# Substitutions in a minibinder against a Brevundimonas lipocalin

The starting design was a 69-residue minibinder with two helices lying against a lipocalin family protein from Brevundimonas, mostly on its loops.

Target sequence: MSSMKLIAAAAALTVFAGTALADAPAPARSVTLSDFDGRWYEIARTPNRNQPSCTRLQIDIAAGSNGAYGITSTCNRTSGTPQVSRSTATSLNGANNRLRFRATSGAAGFVGAAQEFWVLDRADDYSWAILGTPGGNYFWLWTRSANPANRAALMARVRALGYTTSNAVQTGG

Starting binder: KIEFESEEERQEFKDILDEKAQKVNKQINELVFLKYKYPSNKKLVAELQKKIKKLKERYAELQALLDQA

Modelled complex:
Amino acid sequence: MSSMKLIAAAAALTVFAGTALADAPAPARSVTLSDFDGRWYEIARTPNRNQPSCTRLQIDIAAGSNGAYGITSTCNRTSGTPQVSRSTATSLNGANNRLRFRATSGAAGFVGAAQEFWVLDRADDYSWAILGTPGGNYFWLWTRSANPANRAALMARVRALGYTTSNAVQTGG
Amino acid sequence: KIEFESEEERQEFKDILDEKAQKVNKQINELVFLKYKYPSNKKLVAELQKKIKKLKERYAELQALLDQA
């Protein structure tokens, strides 16, 4: 396109820029703290500057006595020592599906991308969970298996919530 | 497509815009939180919605520039 057609493309961007993105969908399900405990793996996410690529990203969650979670994230890499970051999360509502995270040691990891995360949806048996930021720009897909057989179906659930996944970071194995 | 003198220059530009986009995203999240915290204050909710819309438009502009880099 000539300079005028590039301006027309900018005008088309202006038209699209006038359309506001939706907030994250309201969380669908309450969370029982003891059922959210244990080991998770992040198998997909929206790209963000605070999370480097990992060959495996393990998230270990331990519920505390006062409704706080202790979280340890372990980023395994092709070479070198795994990067470990620690954080806490506290529930912001009675349904426990709106959480405030606070980094406590190591690299910020996913917590550096946002301070409030919503558990947008989860399996009945807590075999998977989809998290997002309140404004709707970021998602994380967590599963109990590092390489779940139902990855394609879970990515479809993420898209059904309104997220684009074409540029998602996917981690397997 | 935006042209750069080097891949290093391209990456620096992307890093700067990424940082700006994340700051805007944090502002959006904070305002959405306030909207859910004070839902019966209709005047405040309306003002928050206007500010959220403007910030989301700026976020989209930053993402479009990133896509062209």

On helix 1, Q22 rested on target R49, N25 and N29 lay along the target loop from P134 to Y138, and V32 and Y36 covered target W118. K35 formed a salt bridge with target D23, as did K56 on helix 2, where Y59 also met target N137 and Y138. All structures and binding effects described here were computed rather than measured.

## Step 1: E19P + Y59R

Binder E19 only grazed target R49, while Y59 packed against target N137 and hydrogen-bonded to Y138. Predicted affinity decreased sharply, and no reliable pose emerged. Proline tends to break helices and arginine cannot reproduce a ring's packing, so either substitution could have been responsible.

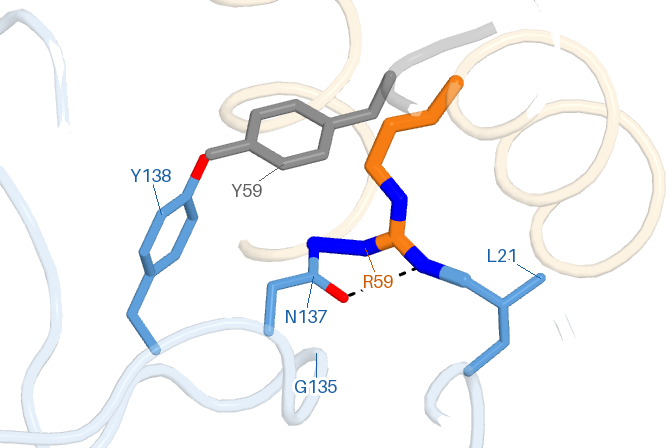
Y59R near target L21, G135, N137 and Y138, with the old side chain gray, the new one orange and target residues blue. Here and below, any dashes link polar atoms that lie close in one sampled model; some don't hold up in repeat predictions, and the text doesn't count them.

## Step 2: F33Y + K53Q

F33 on helix 1 brushed target L92 and E116, and K53 on helix 2 had no lasting partner. The modelled interaction got stronger, making this the working design. Y33 now packed against both target residues, and Q53 settled on target L21. Either contact may have helped.

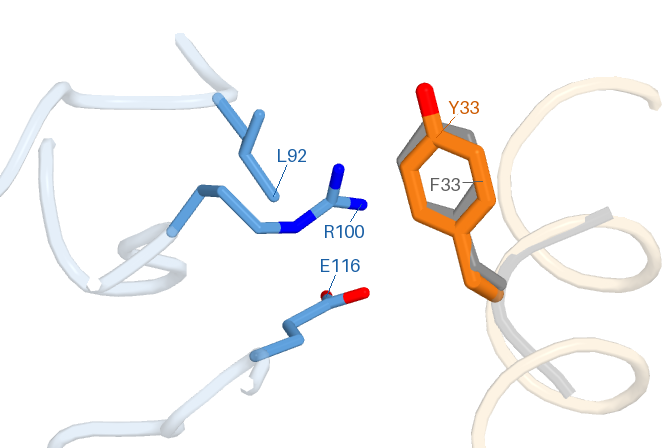
F33Y beside target L92, R100 and E116.

## Step 3: F13Y + D18N

On helix 1, F13 had no steady target contact and D18 just reached target R49. This variant was expected to be a weaker binder and was dropped. It could not be placed with confidence. Losing a negative charge near the arginine, or adding a hydroxyl to a hydrophobic ring, may have hurt.

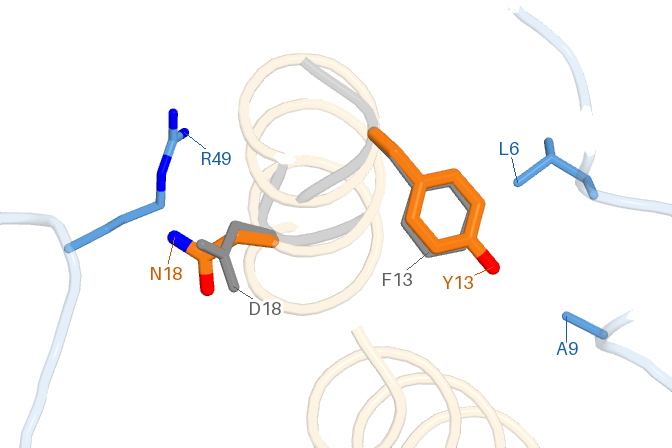
F13Y + D18N laid onto the earlier pose, with target L6, A9 and R49.

## Step 4: K14L + E30A

Neither helix 1 residue had a consistent target partner. Predicted affinity was essentially unchanged, so the working design stayed. L14 skimmed target R49 and A30 made no steady contact. Binder D15 gained a salt bridge to R49 as binder Q22 lost its packing there, possibly an even trade.

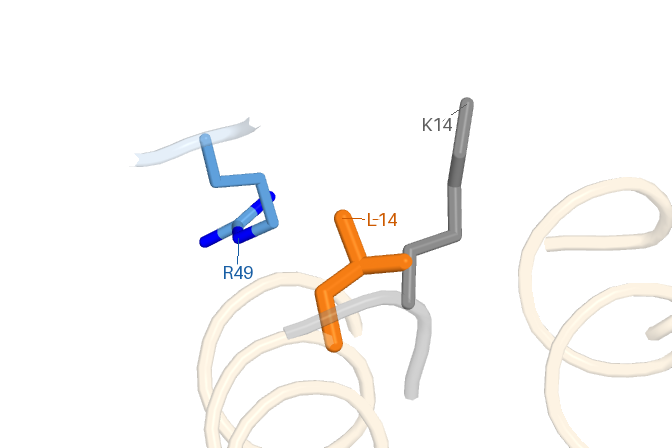
K14L next to target R49.

## Step 5: K14L + D18N

In the working design, K14 still lacked a partner and D18 lightly touched target R49. The modelled interaction got much weaker, with no dependable pose, and the pair was discarded. Since step 3 also included D18N, this design may have needed the aspartate, though the substitution was never tested alone.

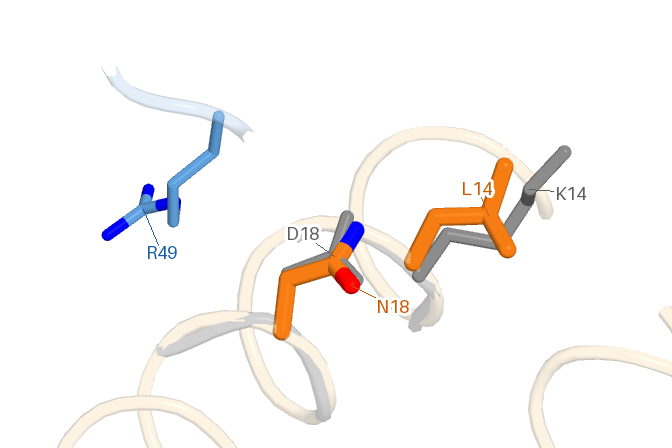
K14L + D18N laid onto the earlier pose near target R49.

## Step 6: Y36E + E61K

Y36 on helix 1 lay against target R98 and W118, whereas E61 on helix 2 had no regular contact. The result was expected to be a far weaker binder and was set aside. No convincing complex formed. Glutamate probably replaced the ring poorly against tryptophan, although the charge reversal at 61 may have contributed.

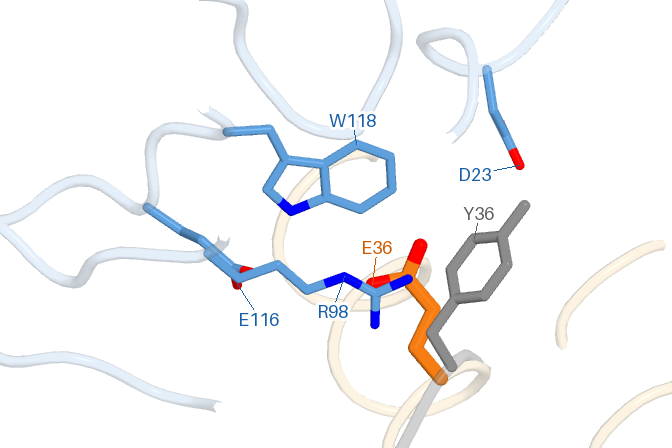
Y36E laid onto the earlier pose, with target D23, R98, E116 and W118.

## Step 7: K14L + Y33A

K14 had no stable contact, while Y33 packed against target L92 and E116. Predicted affinity increased greatly, and this became the working design.

The pose shifted. L14 packed on target R49, which also formed a salt bridge with binder D15, and A33 only brushed target E116 and P134. Binder V32 moved off target W118 and onto G135, while binder Q22 and K56 lost packing on target R49 and G135, respectively. K14L had brought no gain in its earlier pairings, so the smaller residue at 33 may have let the helix reseat, perhaps with the leucine's help.

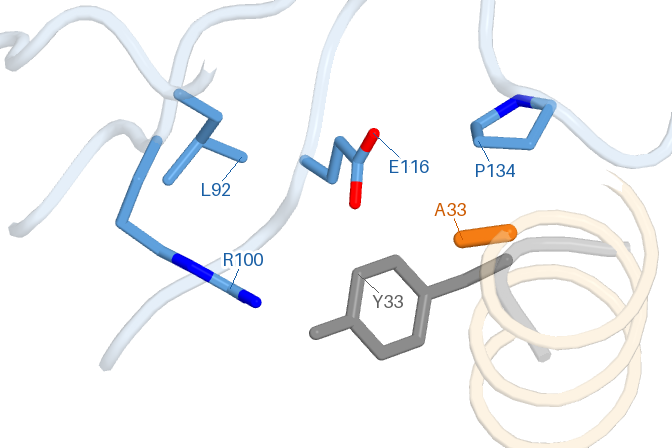
Y33A among target L92, R100, E116 and P134.

## Step 8: K26R + N29D

K26 hydrogen-bonded to the backbone of target A114. One turn along, N29 packed on target P134 and bonded to the G135 backbone. The modelled interaction held about level, and neither substitution was kept. D29 preserved both contacts and added a hydrogen bond to target Q115, but R26 found no steady partner and binder Y36 left target R98. These changes may have cancelled out.

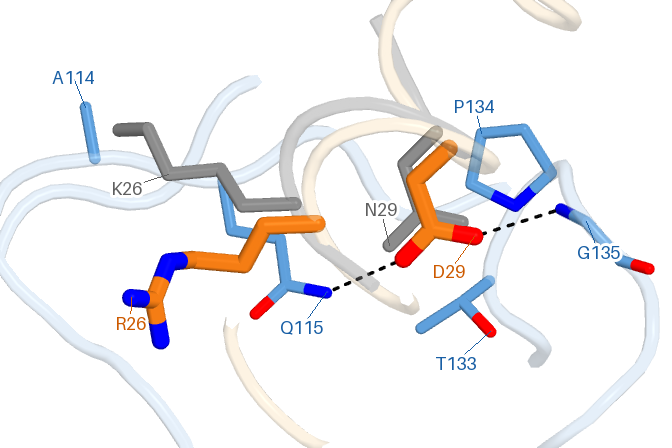
K26R + N29D with target A114, Q115, T133, P134 and G135.

## Step 9: L14Y + A33R

L14 rested on target R49, and A33 made glancing contact with target E116 and P134. A steep decrease in predicted affinity ruled this pair out. R33 packed on E116, Y14 lost steady contact, and the pose moved. Binder Q22 returned to R49, but the D15 salt bridge was lost, as was the packing of V32 on target G135 and Y36 on target R98. Larger side chains seemingly undid much of step 7.

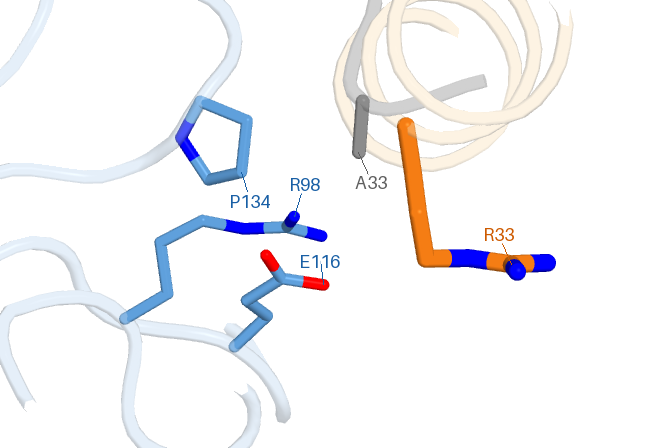
A33R beside target R98, E116 and P134.

## Step 10: V32M + Y36L

V32 nestled against target D23, P134 and G135, and Y36 against target R98 and W118. The modelled interaction weakened drastically, and the variant, which had no trustworthy pose, was dropped. Both replacements were hydrophobic, which suggested that shape mattered: methionine may have crowded the loop, or leucine may have missed the ring's flat contact.

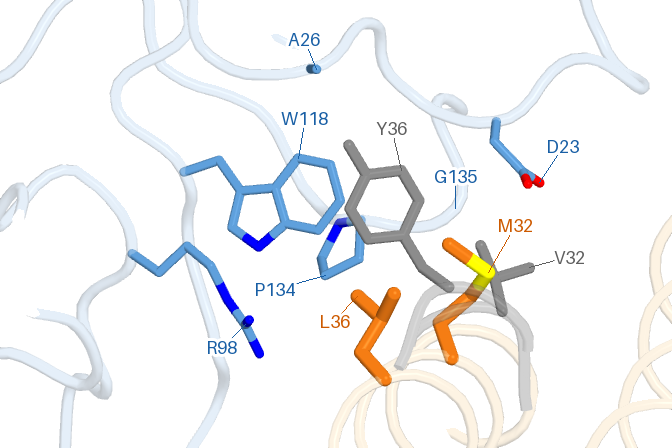
V32M + Y36L with target D23, A26, R98, W118, P134 and G135.

## Step 11: D18N + E30A

By now D18 packed against target R49, while E30 still had no steady partner. This variant was expected to be a stronger binder and became the working design. N18 kept the packing and added a hydrogen bond to target N50, while A30 remained unengaged. Given steps 3 and 5, the amide may have been useful only after the pose shifted, or only alongside E30A.

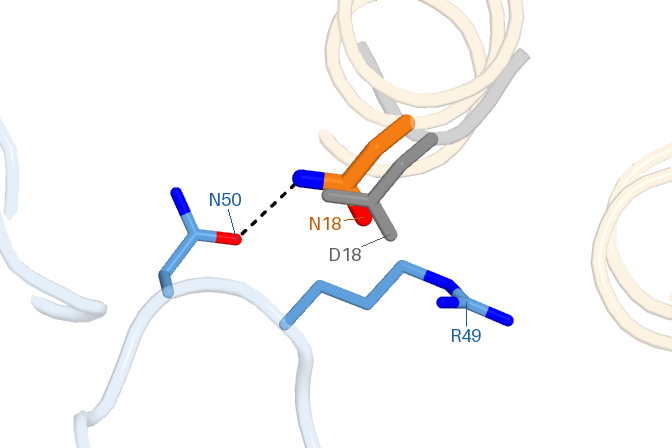
D18N beside target R49 and N50.

## Step 12: N18E + N25E

N18 touched target R49 and hydrogen-bonded to N50, while N25 bonded to target N137 and packed on Y138. Predicted affinity fell substantially, so both asparagines stayed. E18 traded the N50 bond for a salt bridge with R49, E25 kept the old contacts, and binder Q22 lost its hydrogen bond to target Y138. The cost of partly burying longer, charged side chains may have outweighed the new salt bridge.

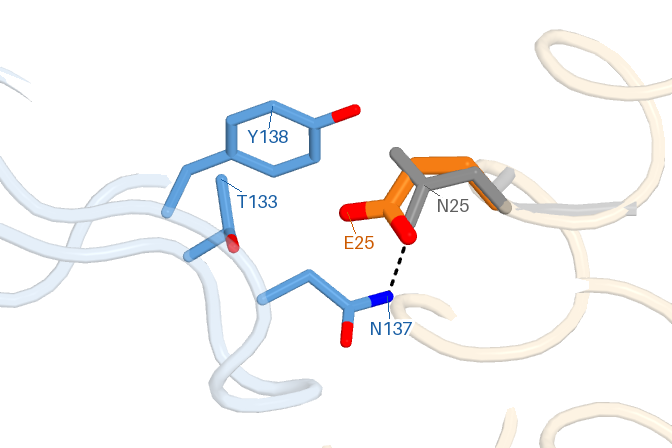
N25E with target T133, N137 and Y138, the old binder laid onto the new pose.

## Step 13: L14E + I28N

Both contacts were light, L14 with target R49 and I28 with target G135 and N137. The pair was expected to be a much weaker binder and was rejected. Its placement was uncertain. Such faint contacts hardly explained the loss, but removing two hydrophobic side chains may have unsettled the binder's own helices.

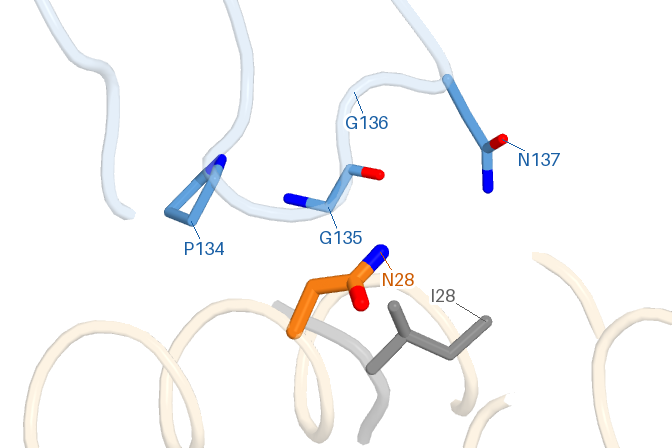
I28N laid onto the earlier pose, along target P134, G135, G136 and N137.

## Step 14: Y59I + L66W

On helix 2, Y59 packed on target N137 and Y138 and hydrogen-bonded to the latter. L66 lay against target R49 and bonded to it through the backbone. The modelled interaction got far weaker, leaving the working design unchanged.

In a shifted pose, W66 touched target A12, L13, V15, F16 and R49, and binder I59, A21 and L62 also gathered on F16. Meanwhile, binder Q22 and N25 lost contacts with target Y138, and V32 with target G135. The new hydrophobic patch apparently could not make up for the loosened hold on that loop.

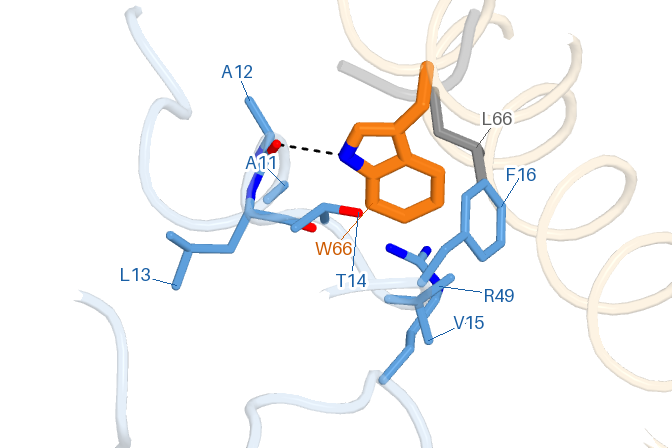
L66W with target A12, L13, V15, F16 and R49, the old binder laid onto the new pose.

## Step 15: K56L + L66Q

K56 formed a salt bridge with target D23, packed on L21 and hydrogen-bonded to the backbones of L21, A22 and G135. L66 sat on target R49. Predicted affinity dropped steeply, no credible pose remained, and the pair was discarded. Leucine's side chain can make none of those polar bonds, so K56L was the likelier cause, though it was not isolated.

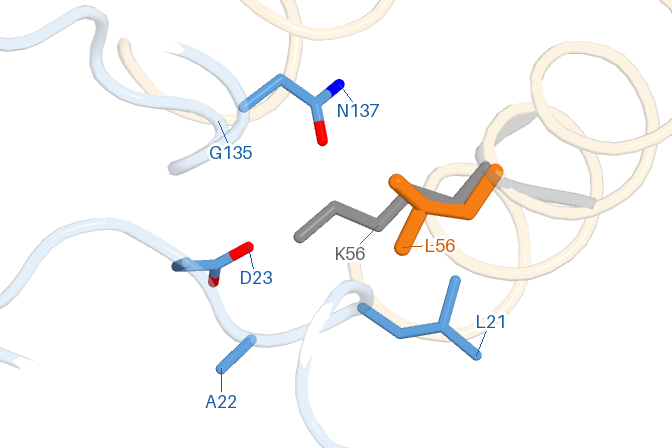
K56L laid onto the earlier pose, with target L21, A22, D23, G135 and N137.

## Step 16: I28V + V32T

I28 skimmed target G135 and N137, and V32 packed against target D23, P134 and G135. Despite the modest changes, this was expected to be a far weaker binder and was not kept. T32 retained all three partners, while V28 grazed only G135. Binder N25 lost its packing on target Y138, although N29 gained target Q115 and T133, and Y36 bonded to target D23. The contacts gave no clear explanation, but reduced hydrophobic burial was a possibility.

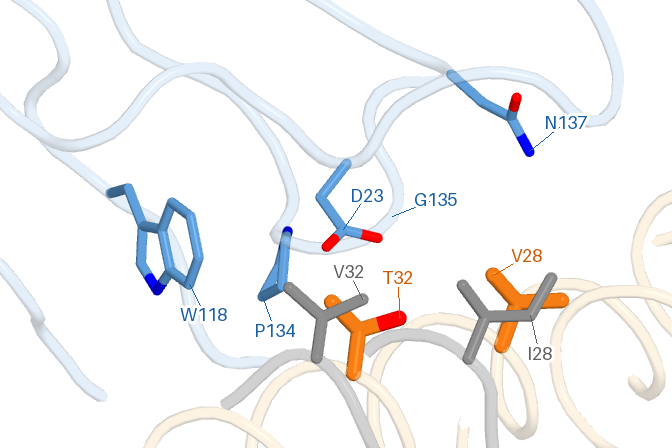
I28V + V32T with target D23, W118, P134, G135 and N137.

## The final design and what the target wants

The best design came from step 11 and carried K14L + D18N + E30A + F33A + K53Q. It had a confidently modelled interface and far higher predicted affinity than the start.

Final binder: KIEFESEEERQEFLDILNEKAQKVNKQINALVALKYKYPSNKKLVAELQKKIQKLKERYAELQALLDQA

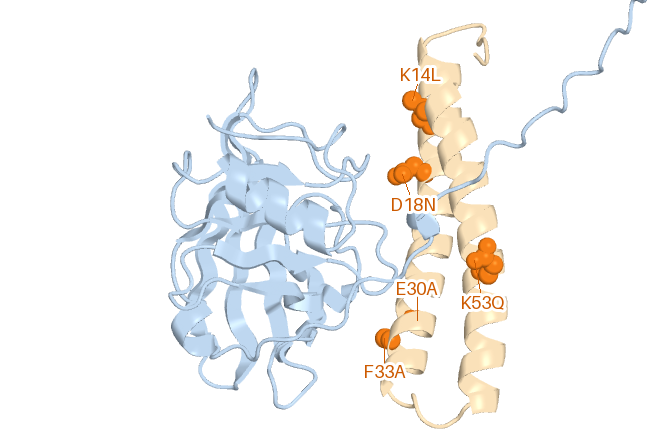
The final complex, with the target pale blue, the binder pale orange and side chains that differ from the start as orange spheres.

The predictions favored a close fit along the target loop from P134 to Y138, with short polar side chains at binder 25 and 29, valine at 32, and Q22 and Y59 hydrogen-bonding to target Y138. They also favored tyrosine at 36 against target W118 and lysine at 56, which joined K35 in pairing with target D23. Binder K26 bonded to target V111, A114 and Q115 but appeared replaceable, at least alongside N29D.

Around target R49, the preferred arrangement had binder L66 packing, D67 forming a salt bridge and, in the shifted pose, N18 reaching target N50. Leucine at 14 with alanine at 33 gave the largest predicted gain.

Because substitutions came in pairs, the warnings are tentative. The predictions argued against bulk at 14 and 33 together, glutamates at 18 and 25, smaller or more polar residues at 28 and 32, and replacing Y36, K56 or Y59. Extra contacts elsewhere did not rescue variants that loosened their grip on target Y138.